# Editing a minibinder against a PIN family toxin component

The target is a putative toxin-antitoxin system toxin component of the PIN family, from Candidatus Uhrbacteria.

Target sequence: MITAVIDTNVLIDATADLSGYAHQVIALVVEGNVKAVASRRIEDEYRALIAKAADKRARQELDEFFDMVARVRTHERAEARSKDREDQKFLDCASTAGADFIITNDHHLLDLGASGTTKIITPEEFISLSHAAQDPEGKSAWASWVKEIFGK

Starting binder: MLSRRERRRERRERRRKMRRKMKELKERFKEALKLYKEGKLSDEEFEKLQREMNFEVTLIMYLMAMD

Computed backbone of the complex, before any changes:
């Protein structure tokens, strides 16, 4: 399964716009299509956000998201450094977990592009990949995968 | 900032990791197909699995194609 670290700012944006890309990212995690991982420091930020959520529907969805999050004990530091020190926990968590993505709207993280084997990506870019996978014409990704499985 | 050699090493490691994920996904699909042919998965259940696996494949292929 594809594994991601979700920046707290994505959760904030998801509660502010239920039709936005950030909300769609959270929905993928709740549905079990993406595995979210977090360190204790990141979980503490998530809990603080959930506690402050004024809208009951937003709070319920954030609770469902939080229930899907897998805890990671950070024991490895990422080589990449963000100019914002508060971002470092996301990089370190991704390095420890071997996360495939960090999903964020923070330009300091996005300017890095990647950290180790982890891609740093916006919610919009991530969701565009999800839409490409669901092409009703069943093109490129499925065709390539079938070739790999059945010998070509 | 990482050097060109460090970037190449990271790209190779990422691609190796994605090949492992693809291999595991192939085995999961083969098992799901077996269950479907045995009548242990409905048409709807199998279609859902195919869509979920196609999304995972798309992300793996994206990560493998990165520089």
């Amino acid at each position: 399964m594809i594994t991601a670290v979700i920046d707290t700012n994505v959760l904030i944006d998801a509660t502010a716009d239920l039709s936005g890309y950030a909300h769609q990212v959270i929905a993928l995690v709740v549905e079990g299509n993406v595995k979210a991982v977090a360190s204790r420091r990141i979980e503490d930020e998530y809990r603080a956000l959930i506690a402050k959520a004024a809208d009951k529907r937003a709070r319920q969805e954030l609770d469902e998201f939080f229930d899907m999050v897998a805890r990671v004990r950070t024991h490895e530091r990422a080589e990449a450094r963000s100019k914002d020190r508060e971002d470092q926990k996301f990089l370190d968590c991704a390095s420890t977990a071997g996360a495939d993505f960090i999903i964020t709207n923070d330009h300091h993280l996005l300017d890095l592009g990647a950290s180790g084997t982890t891609k740093i990506i916006t919610p919009e870019e991530f969701i565009s990949l999800s839409h490409a996978a669901q092409d009703p014409e069943g093109k490129s990704a499925w065709a390539s995968w079938v070739k790999e499985i059945f010998g070509k | 900032m990482l050097s060109r050699r460090e970037r190449r090493r990271e790209r190779r490691e990422r691609r190796r990791k994605m090949r492992r994920k693809m291999k595991e996904l192939k085995e999961r699909f083969k098992e799901a197909l077996k269950l479907y042919k045995e009548g242990k998965l409905s048409d709807e259940e199998f279609e859902k699995l195919q869509r979920e696996m196609n999304f995972e494949v798309t992300l793996i292929m994206y990560l493998m194609a990165m520089d």

All structures and binding outcomes here are predictions, with no experimental measurements behind them.

## 1. E10Q

The binder edit E10Q is predicted to strengthen binding. In the binder's first helix, E10 lies against target G116, with its negative charge near that of target E79. Glutamine keeps the G116 contact and hydrogen-bonds to E79, so relief of charge repulsion is a likely explanation. The edit is carried forward.

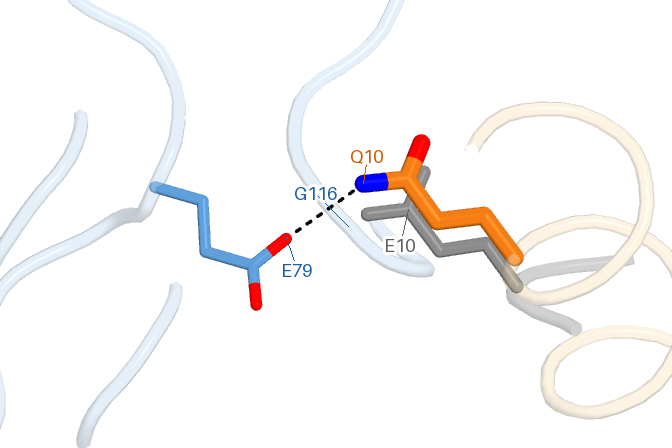
E10Q near target E79 and G116, with the old side chain gray, the new one orange and target residues blue. Each close-up shows one of several predicted models, with close polar atoms joined by dashes; the text counts only contacts that most of the models share.

## 2. F29Y

With F29Y, predicted binding is weaker than for the best design so far. Binder F29, in the first helix, nestles among target W142, W145, V146 and F150. Tyrosine keeps the aromatic neighbours but loses V146, suggesting that its hydroxyl suits this nonpolar patch poorly.

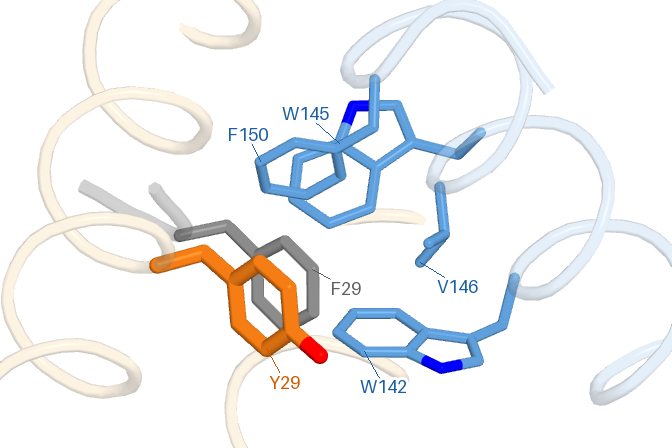
F29Y among target W142, W145, V146 and F150.

## 3. Q50Y

Computed binding goes down with Q50Y. From the second helix, binder Q50 both touches and hydrogen-bonds to target W142. Tyrosine touches W142 and reaches target V146, but the added surface apparently does not make up for the lost hydrogen bond.

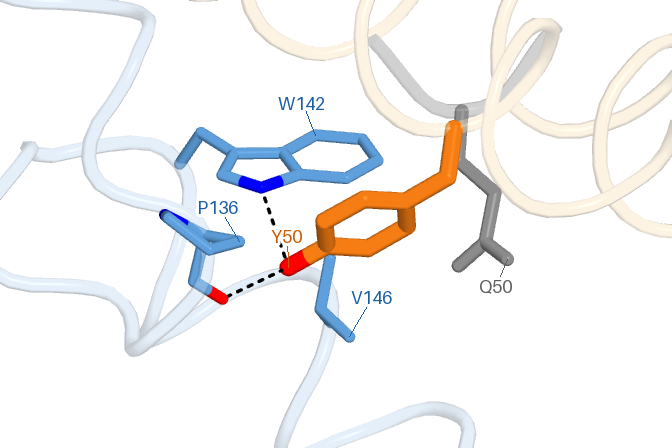
Q50Y with target P136, W142 and V146.

## 4. R14Q

R14Q is expected to reduce affinity greatly. Either side chain at this first-helix position rests against target T117, so the local contacts do not explain the drop. Losing the positive charge may matter, as may shifts elsewhere, including loss of the hydrogen bond between binder Q50 and target W142.

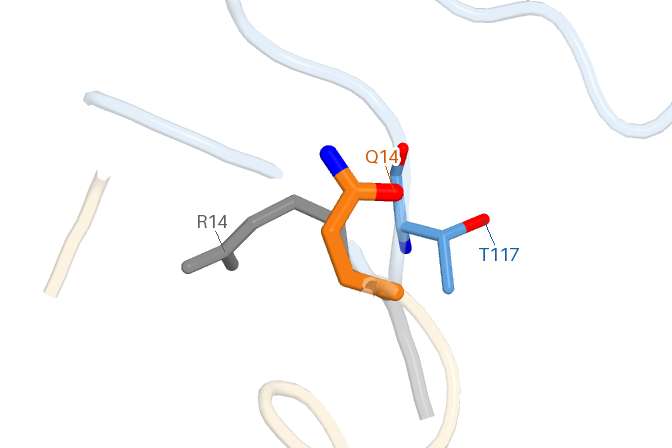
R14Q beside target T117.

## 5. F55Y

F55Y is predicted to be severely damaging. Binder F55, in the second helix, sits against target L28, F126, L129 and S130, a largely hydrophobic site. Burying a hydroxyl there could be costly, but the candidate cannot be placed reliably on the target, so its contacts are unknown.

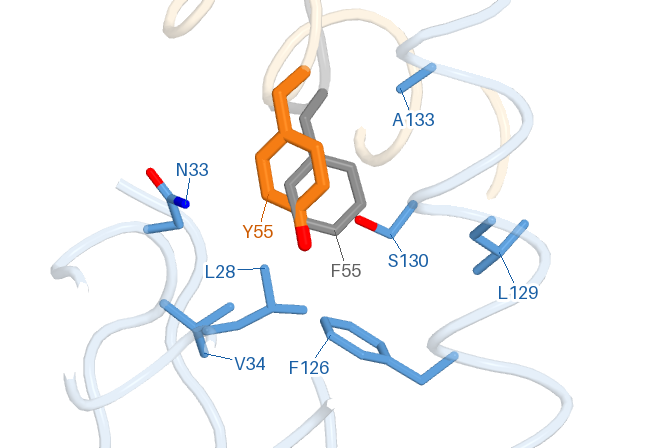
F55Y with nearby target residues, including L28, F126, L129 and S130.

## 6. E13Y + F55H + L63T

Predicted binding is far weaker with E13Y + F55H + L63T. Beforehand, binder E13 touches target T117, F55 occupies its hydrophobic site, and binder L63 meets target F101 and K119. No dependable arrangement emerges afterwards. Making positions 55 and 63 more polar is a plausible cause, though no edit can be singled out.

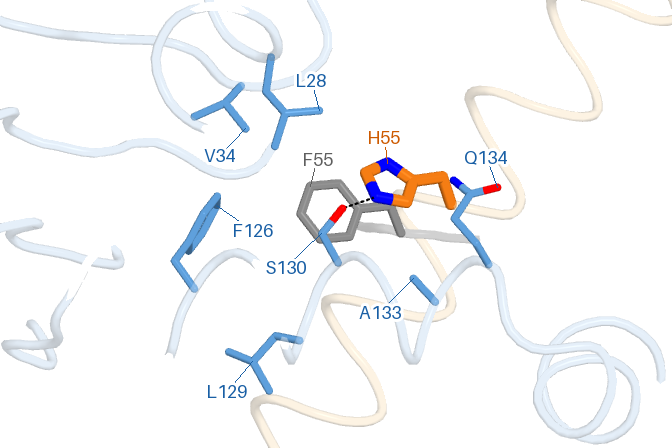
F55H amid target residues including L28, F126, L129 and S130.

## 7. K30P

Computed binding goes down sharply with K30P. Binder K30 leans on target I149, whereas proline meets target F150, and binder L33 loses its own contact with F150. Proline lacks the backbone hydrogen that a helix relies on, so it may distort this stretch of the first helix.

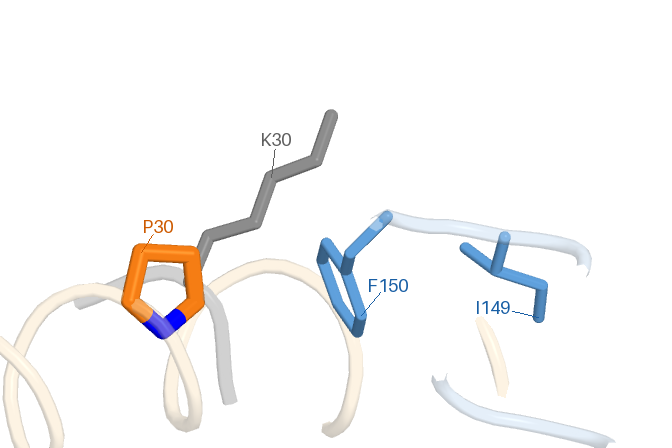
K30P next to target I149 and F150.

## 8. E13R

E13R is predicted to weaken binding. Binder E13 lies against target T117, which arginine only grazes. The charge reversal also adds to an already very positive first helix, which might unsettle it.

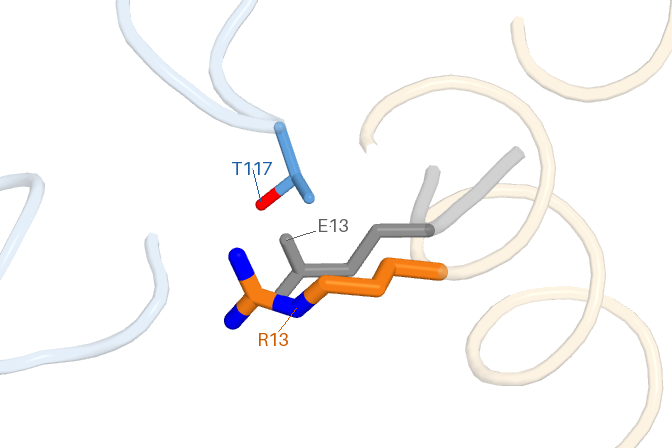
E13R alongside target T117.

## 9. N54D

N54D is expected to reduce affinity. Binder N54, in the second helix, touches target W142 and hydrogen-bonds to the backbone of target A133. Aspartate stays against W142 but bonds to target S140 instead. A negative charge may be unwelcome so close to the tryptophan ring.

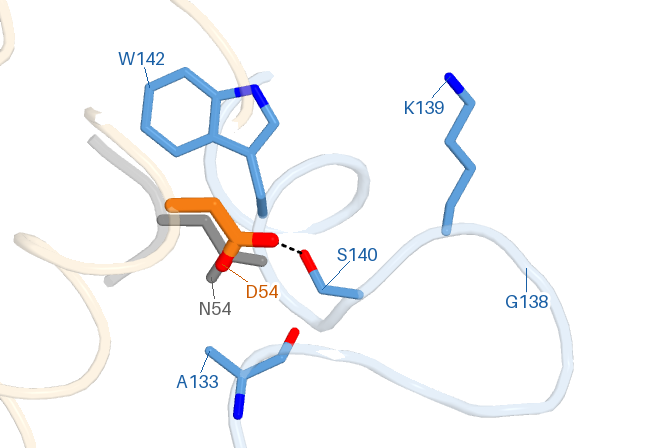
N54D with target A133, G138, K139, S140 and W142.

## 10. Q10D + L25G + L59F

The combination Q10D + L25G + L59F is predicted to be tolerated, leaving computed binding about the same. Binder D10 puts a negative charge back near target E79, and G25 nearly gives up the leucine's contact with target W145. Binder F59 keeps target I2, F101, F126 and L129 as neighbours and adds S130. Gains and losses may cancel, and the best design so far still carries only E10Q.

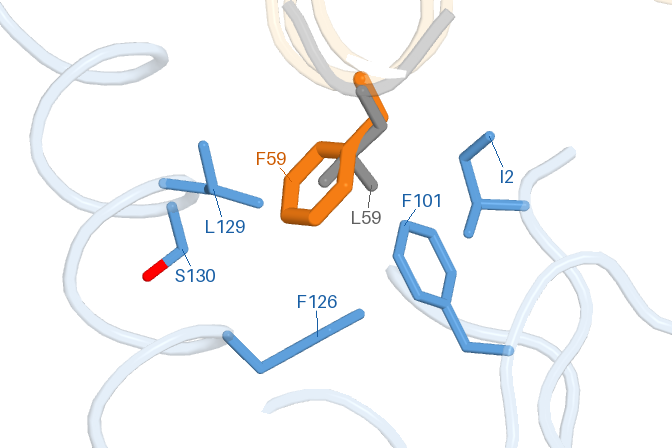
L59F among target I2, F101, F126, L129 and S130.

## 11. K17I + R51Q + Y62W

K17I + R51Q + Y62W is predicted to weaken binding drastically. Before the edits, binder K17 forms a salt bridge with target D100 and a hydrogen bond to the G98 backbone, while binder R51 just brushes target Q134. Binder Y62 lies on target F101, K119, I121 and L129 and hydrogen-bonds to E125. The new complex is too uncertain to read, but the removed charge at 17 and the bulkier ring at 62 are both suspects.

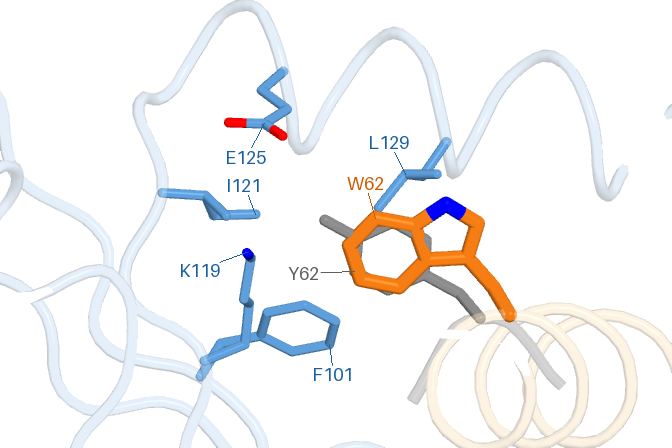
Y62W with target F101, K119, I121, E125 and L129.

## 12. K26F

With K26F, computed binding goes down. This first-helix position trades contact with target I149 for F150, while binder Q50 parts from target W142 altogether. The rigid ring may shift how this target helix sits against the binder.

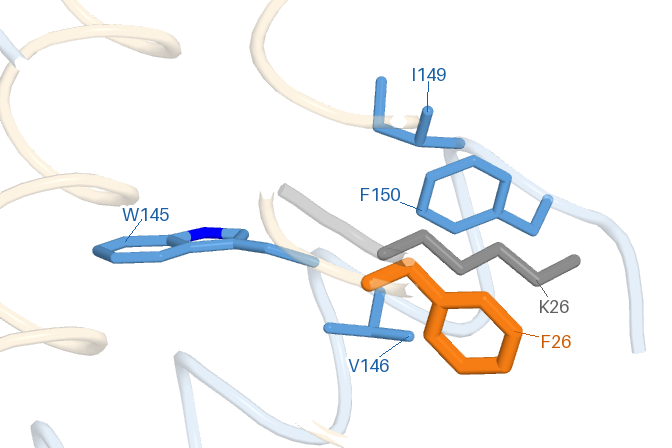
K26F near target W145, V146, I149 and F150.

## 13. Q50W

Q50W is predicted to be damaging. Tryptophan loses the glutamine's hydrogen bond and packing with target W142 and hardly reaches target V146. Binder F29 and M53 also lose touch with W142. As with tyrosine, a large ring seems a poor substitute for the slender polar side chain.

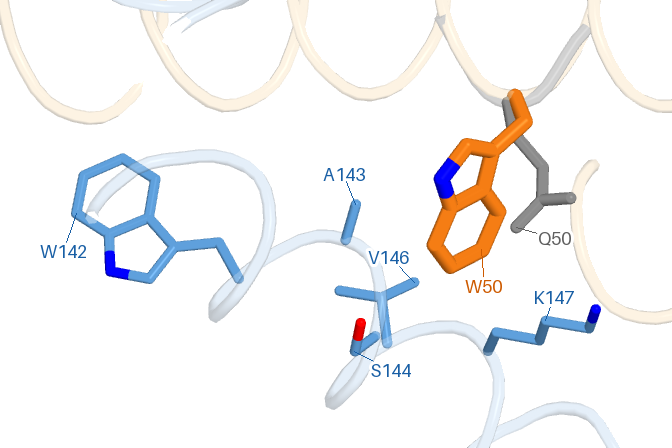
Q50W beside target W142, A143, S144, V146 and K147.

## 14. F55V + L59F + Y62F

Predicted binding is much weaker for F55V + L59F + Y62F. All three original binder residues touch target L129 within one hydrophobic surface, and the candidate has no trustworthy bound structure. Shrinking position 55, enlarging 59 and removing the hydroxyl that bonds to target E125 could each contribute, although L59F appears without a net penalty in candidate 10.

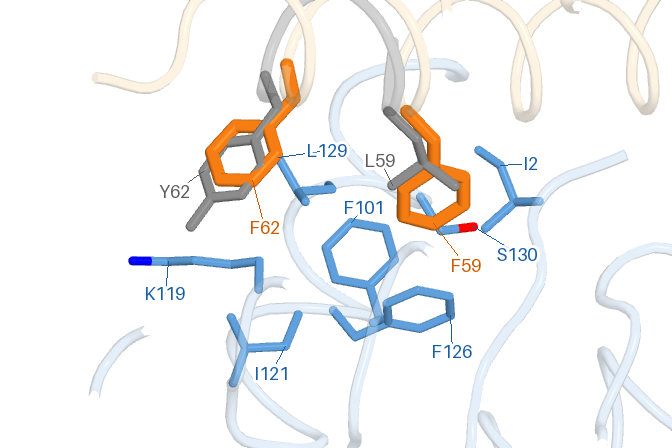
L59F and Y62F with target residues including I2, F101, K119, F126 and L129.

## 15. Q50N + N54T + E56L

Q50N + N54T + E56L is expected to reduce affinity steeply. Binder Q50, N54 and E56 hydrogen-bond to target W142, the A133 backbone and the M1 backbone, respectively. Where their replacements sit is unresolved. Disturbing these bonds together may leave the second helix poorly anchored.

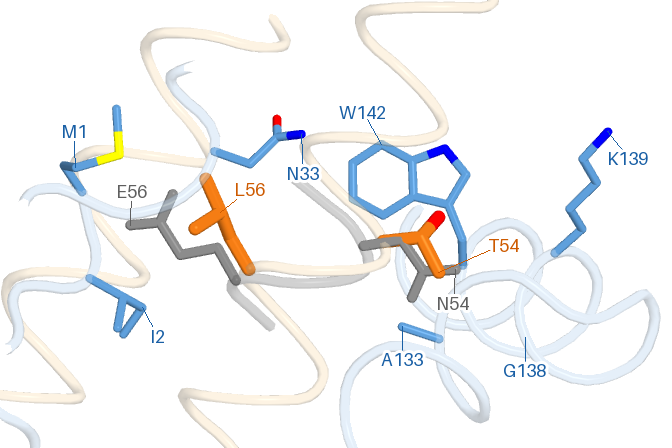
N54T and E56L with target residues including M1, I2, A133 and W142.

## 16. K30V + K48Y + E56Y

Computed binding goes far down with K30V + K48Y + E56Y. Binder position 30 moves from target I149 to F150, and position 48, previously without a steady partner, only skims target N33. Binder Y56 touches target M1 and I2, but bonds to the backbone of N33 rather than M1. That switch could be responsible, as could valine's low helix propensity; the effects cannot be separated.

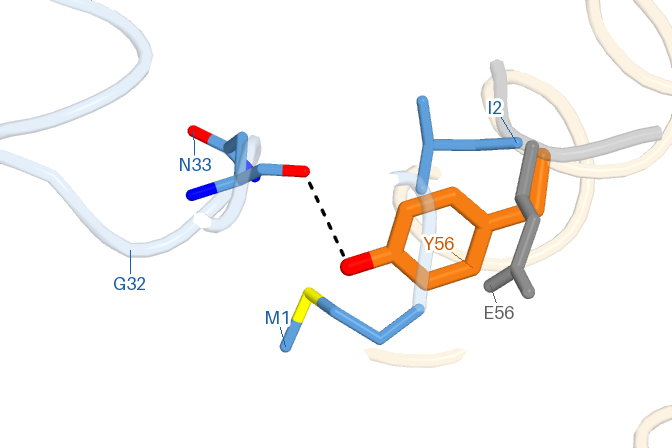
E56Y near target M1, I2, G32 and N33.

## 17. V57F

V57F is expected to enhance affinity. Binder V57, in the second helix, touches target W142 and W145. Phenylalanine keeps both and extends to target A141, probably filling spare room beside the tryptophans with nonpolar surface. The best design so far now carries E10Q + V57F.

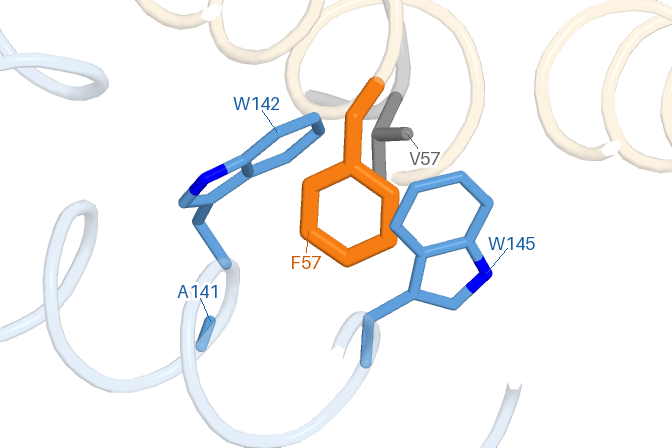
V57F with target A141, W142 and W145.

## 18. E52Q + N54M + F55I

Predicted binding is stronger with E52Q + N54M + F55I. Where binder E52 touches target N33, Q52 hydrogen-bonds to the backbone of target E31. Binder M54 gives up the asparagine's hydrogen bond and lies along target A133, K139 and W142, while binder T58 gains target A132. Binder I55 remains hydrophobic but keeps only target S130 of the ring's former partners. The gains at 52 and 54 may outweigh that loss, though no edit is tested alone. All three are carried forward.

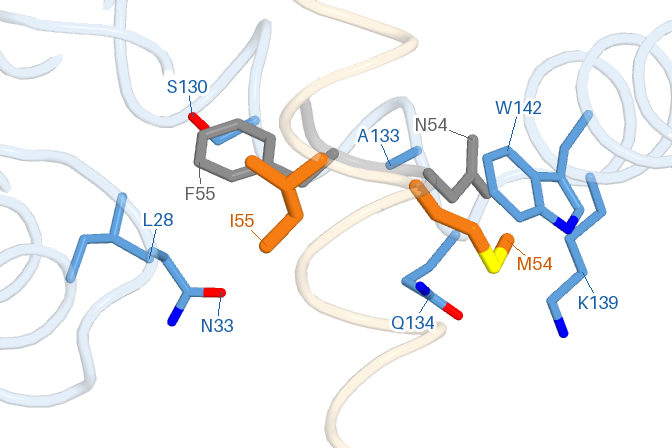
F55I and N54M with target residues including L28, S130, A133, K139 and W142.

## The resulting design

The best design overall is candidate 18, carrying E10Q + E52Q + N54M + F55I + V57F. Its interface is modelled with confidence, and its predicted binding is far stronger than that of the starting binder.

Final binder: MLSRRERRRQRRERRRKMRRKMKELKERFKEALKLYKEGKLSDEEFEKLQRQMMIEFTLIMYLMAMD

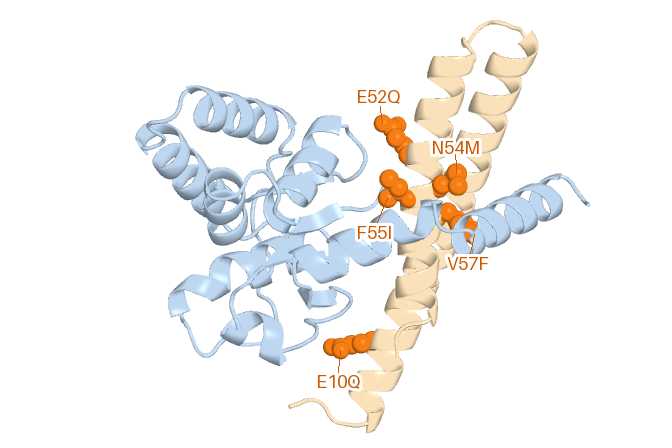
The whole final complex, with the target pale blue, the binder pale orange and side chains that differ from the start as orange spheres.

## What this target wants from a binder

The predictions favor hydrophobic coverage of two target surfaces. Binder M22, L25, F29, L33, M53, M54 and F57 cover the helix bearing target W142, W145 and F150, with phenylalanine preferred over tyrosine at 29 and over valine at 57. Binder L59, Y62 and L63 cover the patch around target I2, F101, F126 and L129. Next to it, binder position 55 appears to need a sizeable nonpolar side chain: phenylalanine, or isoleucine in the company of Q52 and M54.

Around these surfaces, the favored design keeps specific polar partners. Binder K17 and K21 form salt bridges with target D100, binder Q50 hydrogen-bonds to target W142, and binder Q52 and E56 bond to the target backbone. Near target T117, binder E13 and R14 each fare better than the single replacement tried. Neutral glutamine is favored at binder position 10, probably because it avoids repelling target E79, since their hydrogen bond is absent from the final model.

The predictions argue against adding a hydroxyl to the rings at binder positions 29 and 55, and against aromatic rings at 26 or 50, aspartate at 54 and proline at 30. Added bulk looks most promising where, as at 57, it extends an existing hydrophobic contact without displacing its neighbours.